# Tuning a minibinder against shikimate kinase

The target was shikimate kinase from Bacillaceae: MIYLIGFMGSGKSTIAGKLSDELNLPYIEMDKAIEEKEKMPISDMFAQFGETYFRKCETHLLKSINEESVVSTGGGVILKEENQDYLSTGTVVFLRASWNTIVSRLQNDQDRPLWKGDLTEKQAIFAVRQPIYESLAHQIIDVDNKSPEEIVNEIMARLKK

The starting design was a minibinder of 63 residues: QTRKERLFEAKMKIIEEAAKNVPDPEKREEFKRRFREGFPRIPEGDIQGQVEFAAEVLAAVLQ

Predicted complex (target, then binder):
Amino acid sequence: MIYLIGFMGSGKSTIAGKLSDELNLPYIEMDKAIEEKEKMPISDMFAQFGETYFRKCETHLLKSINEESVVSTGGGVILKEENQDYLSTGTVVFLRASWNTIVSRLQNDQDRPLWKGDLTEKQAIFAVRQPIYESLAHQIIDVDNKSPEEIVNEIMARLKK
Amino acid sequence: QTRKERLFEAKMKIIEEAAKNVPDPEKREEFKRRFREGFPRIPEGDIQGQVEFAAEVLAAVLQ
């Protein structure tokens, strides 16, 4: 298994998709797979059943993957110790972006109005999560000012060692 | 080292790395102090609660 971890806006889905093509492996986008299985958006799961329910769905999905795959994880997958244990059985790749890169990517997305205005609370969450991603990673890939192709090539080169 | 000791050391490292986002040394020490005072009240296995608490303290110190 190859798991991509990182904060939202770090490029996990783009890189995972390209990496799965290069390796000729199945691609799993976890958040989308959970939404398809539960037949509702994650926001509705939080509203109707709470975050704890969603984290159980996340854990259940991780346990169900039995074929070698490239997996794009949700930014909060690291928040449960059981999930961390499952991730550690595979190769964990942390896509490390600076706060400025995250903000730039998400503010340019017109579908993300919550990423406008005062971002102090989001920056605090980002800062606290970063060392957790770092502690889990087998590979740490800095993504600032790199093309998706450069990032995939770095991952591929480390996989061969 | 025991597993309990390794988990404690990992959590202390989280504090130290998060504190690097506080450029003012006095505010940085305030963040560390407030986290250490509140951290024992959070269940050991509650990573989400630990992250939320650290983020709340950090945001407050940054303002």

The site combined a largely nonpolar target surface (Leu79, Ala124, Ile125, Val128 and Pro131) with the acidic Glu51, Glu81 and Glu121. The binder laid its third helix across this surface, from Ile47 to Leu62, while Ile14 and Glu17 on its first helix met the target's Pro131.

All structures and binding effects here were computed, so they are plausible estimates rather than measurements. Each variant was built on the current lead, the best design up to that point, and compared with it.

## 1. K13R and I47V

Together, K13R and I47V left predicted binding about the same. Binder position 13 made no steady contact as either lysine or arginine. Val47, a methyl group shorter than isoleucine, still rested against the target's Leu79 and Glu81, so the essential packing apparently survived. The starting design remained the lead.

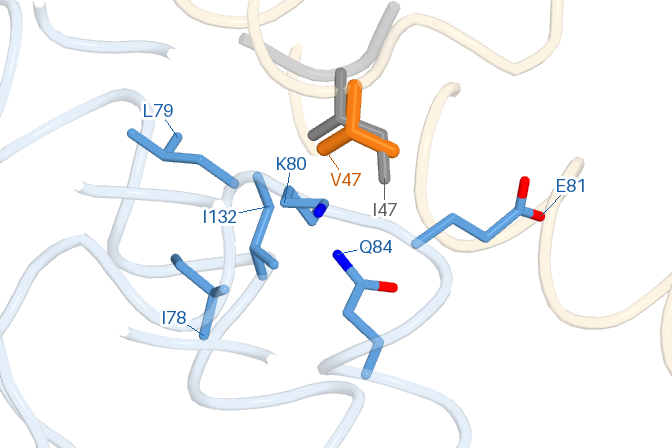
I47V near the target's Leu79 and Glu81, with the old side chain in gray, the new one in orange and target residues in blue. Only one of the repeated predictions is pictured each time, with dashes for its possible hydrogen bonds; some don't hold up in repeat predictions, and the text doesn't count them.

## 2. F31H and R41K

With F31H and R41K, predicted binding was much stronger. Both positions lay on the binder's second helix, and neither touched the target steadily before or after.

The differences appeared elsewhere. Binder Arg3 gained a hydrogen bond to target Gln84 and a salt bridge with Asp85, and binder Leu7 met target Pro131, while binder Val51 lost touch with target Val128. The pair may have shifted how the first helix was presented, but neither substitution could be credited alone. This variant became the current lead.

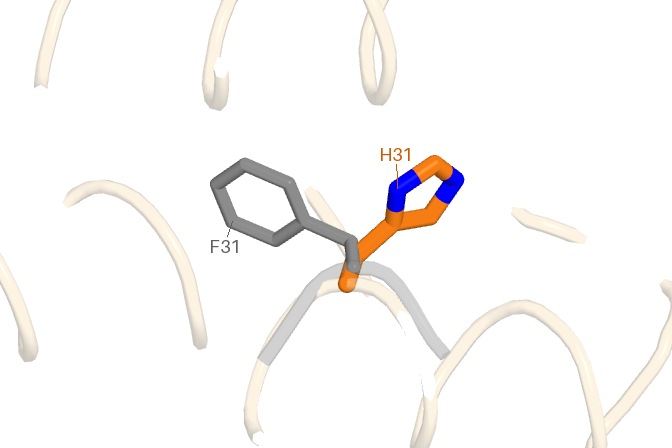
F31H, with the old binder laid onto the new pose and no target residue close enough to draw.

## 3. A54Y and A59F

The variant carrying A54Y and A59F was predicted to bind far more weakly. On the binder's third helix, Ala54 had sat against target Val128 and Ala59 against target Glu121. With aromatic rings in their place, no reliable bound arrangement emerged. One or both rings probably needed more room than this close fit allowed, and the pair was dropped.

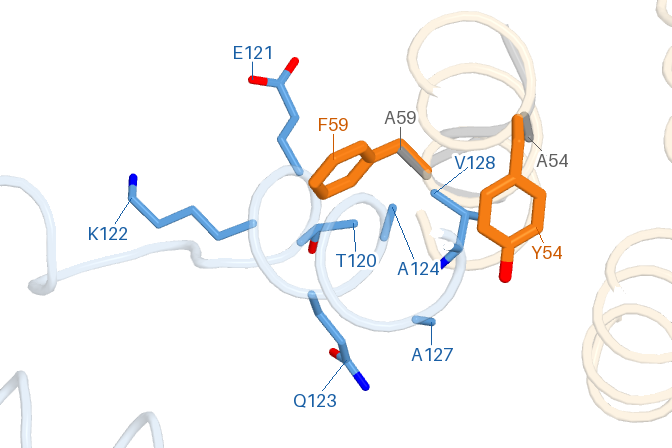
A54Y and A59F laid onto the earlier design's pose, near the target's Glu121, Ala124 and Val128.

## 4. Q48R

Q48R made little difference to predicted binding. Binder Gln48 had hydrogen-bonded to target Glu51 and packed against Leu79. Arginine formed a salt bridge with that glutamate and kept a backbone-to-backbone hydrogen bond with Leu79, but gave up the packing there. Binder Arg3 also lost its bond to target Gln84. Gains and losses may have cancelled, and glutamine stayed.

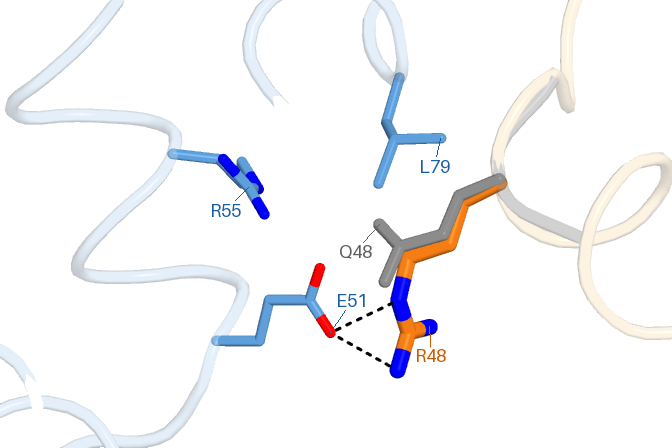
Q48R beside the target's Glu51, Arg55 and Leu79.

## 5. I14M and L62F

Predicted binding became much weaker with I14M and L62F. Near the end of the binder's third helix, Phe62 extended leucine's contact with target Thr120 to Gln123 and Ala124. On the first helix, Met14 touched target Val128 instead of Ala127 and Pro131.

Binder Leu7 left target Pro131 and Ile132, and binder Arg3 lost its salt bridge with target Glu81. Although binder Arg6 found the backbone of target Ser135, the first helix seemed to have settled less favorably. Neither substitution was kept.

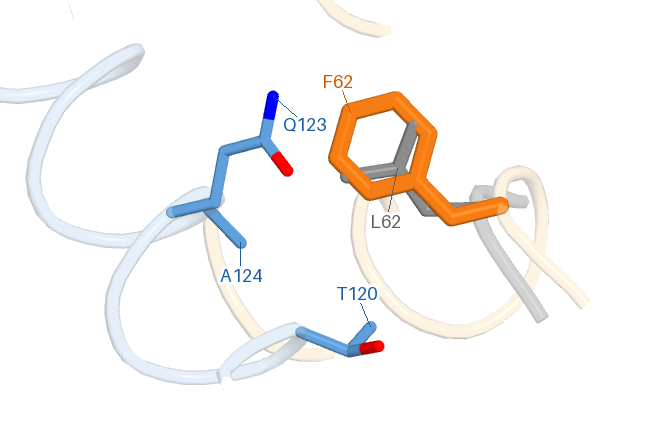
L62F against the target's Thr120, Gln123 and Ala124.

## 6. A55G

A55G weakened predicted binding. The methyl group of binder Ala55 had nestled against target Ala124 and Ile125, whereas glycine only grazed them and Val128. A new contact between binder Leu58 and target Val128 did not make up the difference. Lost packing and glycine's poor helix-forming tendency were both plausible causes, and alanine was retained.

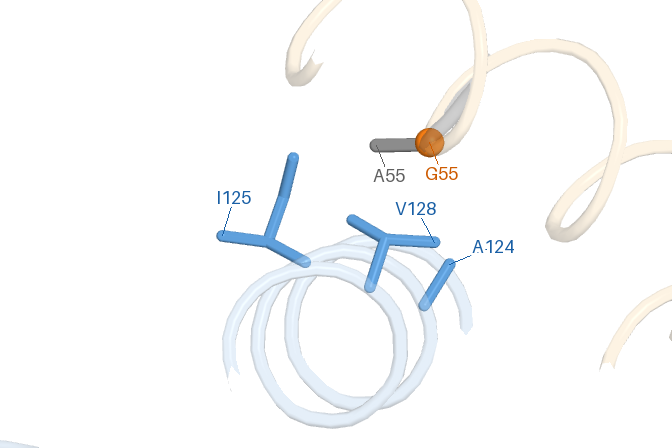
A55G facing the target's Ala124, Ile125 and Val128.

## 7. V51T

After V51T, the binder was predicted to bind more tightly. Its Val51, on the third helix, had packed against target Leu79. Threonine kept that contact and added Ile132, while binder Leu58 reached target Val128.

Threonine resembles valine in shape, with a hydroxyl replacing a methyl. No hydrogen bond to the target appeared for it, so slightly better seating of the helix was the likelier explanation. The substitution joined the current lead.

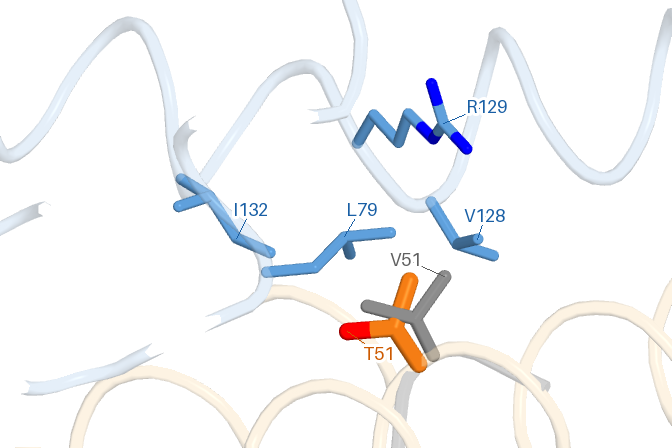
V51T among the target's Leu79, Val128, Arg129 and Ile132.

## 8. G45A and T51I

Combining G45A with T51I made predicted binding far weaker. Gly45, in a binder loop, had only brushed target Glu81, and binder Thr51 had fitted against target Leu79 and Ile132. The variant could not be placed on the target with confidence. Isoleucine may have overfilled the space, or the loop may have needed glycine's backbone freedom. The lead was unchanged.

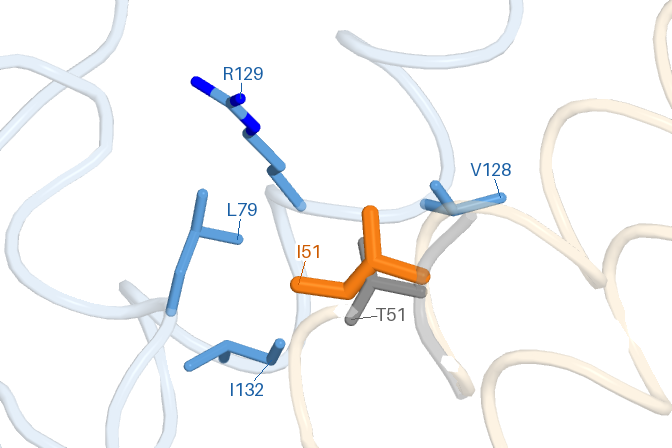
T51I with the target's Leu79, Val128, Arg129 and Ile132.

## 9. K11R and A54M

K11R and A54M gave a variant predicted to bind much more weakly. Binder Lys11, on the first helix, had lain against target Val128, but arginine merely skimmed Ile132. Binder Met54 still touched Val128, as alanine had.

Farther away, binder Gln48 lost its packing and backbone bond with target Leu79, and binder Arg3 stopped packing on target Glu81. Extra bulk around Val128 may have pried the binder out of position, though either substitution could have been responsible. Both were discarded.

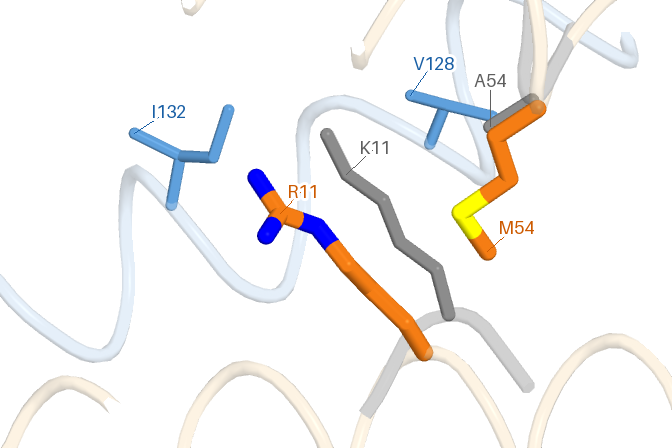
K11R and A54M near the target's Val128 and Ile132.

## 10. G45R and I47L

Predicted binding was weaker with G45R and I47L. Binder Arg45 turned a glancing contact with target Glu81 into a salt bridge, but Leu47 touched only target Leu79, where isoleucine had also met Glu81. Binder Gln48 lost its packing on Leu79, and binder Arg3 its hydrogen bond to target Gln84. The new charge pair apparently could not offset the disturbed fit, so the lead stood.

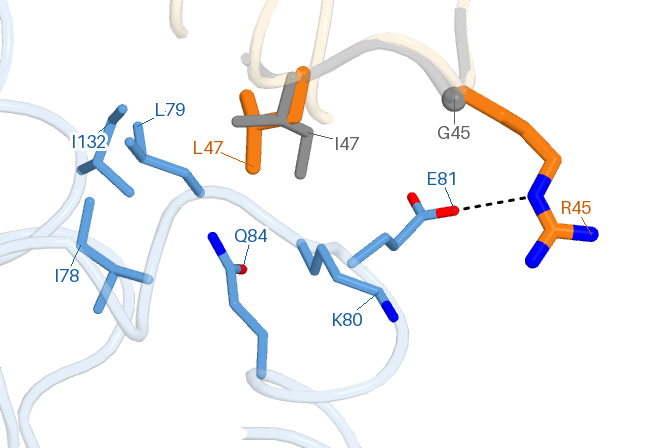
G45R and I47L near the target's Leu79, Glu81 and Gln84.

## 11. A55V

A55V also led to weaker predicted binding. Valine kept alanine's contacts with target Ala124 and Ile125 and added Val128. Its neighbors shifted in response: binder Thr51 traded target Ile132 for Val128, and binder Leu58 lost Val128.

With glycine also unfavorable, position 55 seemed to suit a methyl group's worth of bulk. Alanine also favors helices more than either replacement, and it stayed.

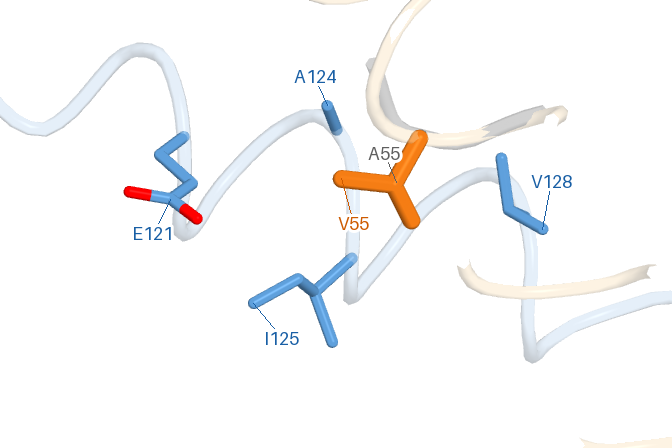
A55V beside the target's Ala124, Ile125 and Val128.

## 12. K11Q

Predicted binding grew stronger with K11Q. Like lysine, binder Gln11 packed against target Val128, but it also hydrogen-bonded to that residue's backbone. Binder Thr51 gained contact with Val128 too, while binder Leu7 lost target Pro131. A neutral amide probably suited this spot because it could satisfy a backbone group without bringing a charge against a nonpolar side chain. Gln11 was carried forward.

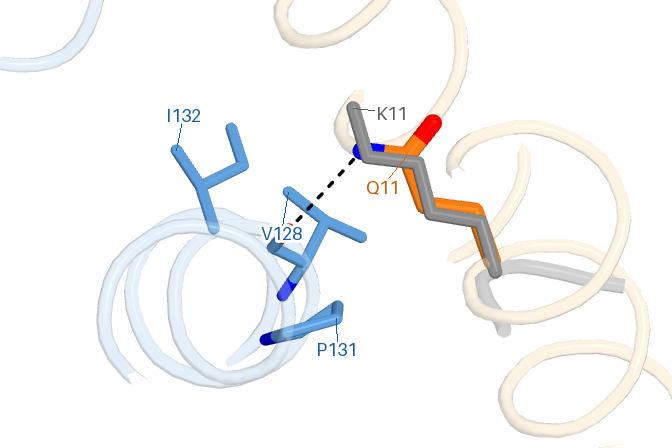
K11Q near the target's Val128, Pro131 and Ile132.

## 13. I47T

With I47T, predicted binding was essentially unchanged. Binder Thr47 still packed on target Leu79 and replaced isoleucine's packing against Glu81 with a hydrogen bond. This position, between nonpolar and acidic neighbors, appeared to accept either chemistry. The current lead kept isoleucine.

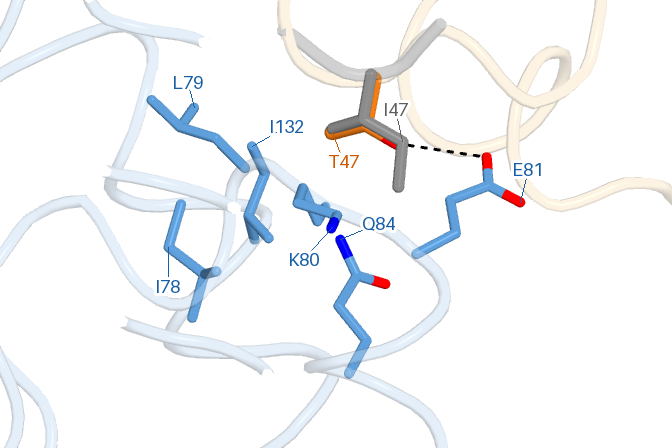
I47T beside the target's Leu79 and Glu81.

## 14. I14V

The I14V variant was predicted to bind about as tightly as the current lead. Valine covered the same target residues, Ala127 and Pro131, suggesting that isoleucine's extra carbon contributed little. The substitution was not adopted.

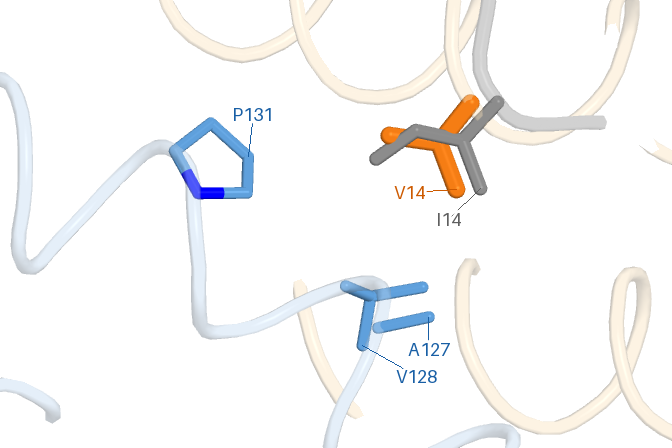
I14V against the target's Ala127, Val128 and Pro131.

## 15. R3F and I47F

R3F with I47F left predicted binding much weaker. Binder Arg3 had packed on target Glu81, formed salt bridges with Glu81 and Asp85, and hydrogen-bonded to Gln84. Phenylalanine could make none of those polar interactions and met target Ile132 instead.

Binder Phe47 left target Leu79 and lay against Glu81 and Gln84, while binder Thr51 lost target Val128. Replacing a complementary charge with aromatic bulk near this acidic patch was a likely cost, though the substitutions were not separated. Both were dropped.

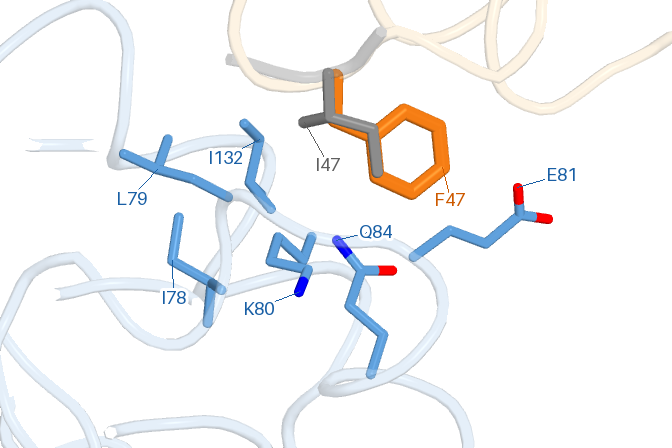
I47F near the target's Leu79, Glu81 and Gln84.

## 16. R3H and I14M

The pairing of R3H and I14M was predicted to bind more weakly. Binder His3, shorter than arginine and mostly uncharged, made no lasting target contact. Met14 this time preserved isoleucine's packing on target Ala127 and Pro131, while binder Thr51 lost target Ile132. The missing arginine interactions were the more obvious suspect, without being an isolated cause. The lead was retained.

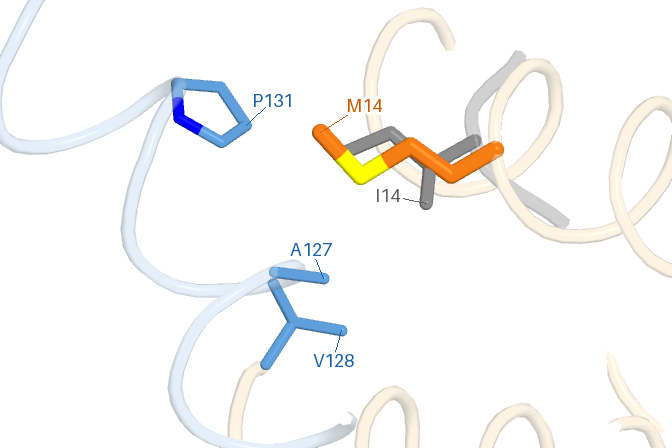
I14M by the target's Ala127, Val128 and Pro131.

## 17. Q48M

Q48M had no clear effect on predicted binding. Binder Met48 packed against target Glu51 instead of hydrogen-bonding to it and no longer packed on Leu79, while binder Thr51 lost target Val128. The backbone bond to Leu79 persisted, as it had with arginine, and may have mattered more than the side chain. Glutamine stayed.

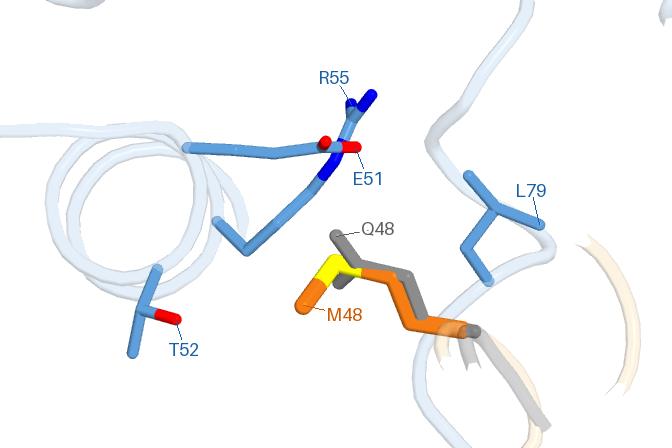
Q48M near the target's Glu51, Arg55 and Leu79.

## The resulting design

The best design was variant 12, carrying K11Q, F31H, R41K and V51T. It had a confidently modelled interface and was predicted to bind far more tightly than the starting design.

Its sequence was: QTRKERLFEAQMKIIEEAAKNVPDPEKREEHKRRFREGFPKIPEGDIQGQTEFAAEVLAAVLQ

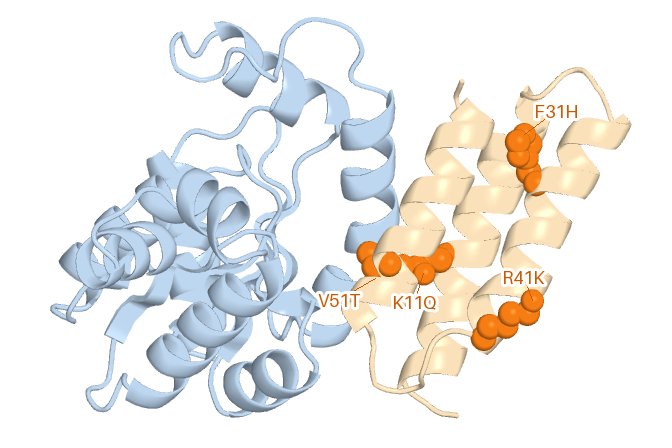
The whole final complex, with the target in pale blue, the binder in pale orange and side chains that differ from the start as orange spheres.

## What this target wants from a binder

The predictions favored a close-fitting third helix with small side chains at its center: binder Thr51 against target Leu79, Val128 and Ile132, Ala54 against Val128, and Ala55 against Ala124 and Ile125. Binder Leu58 and Leu62 continued the packing toward target Thr120.

On the first helix, they favored binder Arg3 facing target Glu81, Gln84 and Asp85, and Gln11 bonding to the backbone of target Val128. Binder Leu7, Ala10 and isoleucine or valine at 14 supplied nonpolar cover around target Pro131. Away from the interface, binder His31 and Lys41 were favored as a pair.

Binder position 47 accepted the beta-branched isoleucine, valine and threonine. Position 48 accepted glutamine, arginine or methionine, each preserving the backbone bond to target Leu79.

The predictions argued against glycine or valine at binder position 55. Based only on paired substitutions, they also discouraged losing Arg3, replacing Gly45 and adding bulk along the third helix's contact face. An extra contact or salt bridge was no guarantee of stronger predicted binding when the surrounding fit suffered.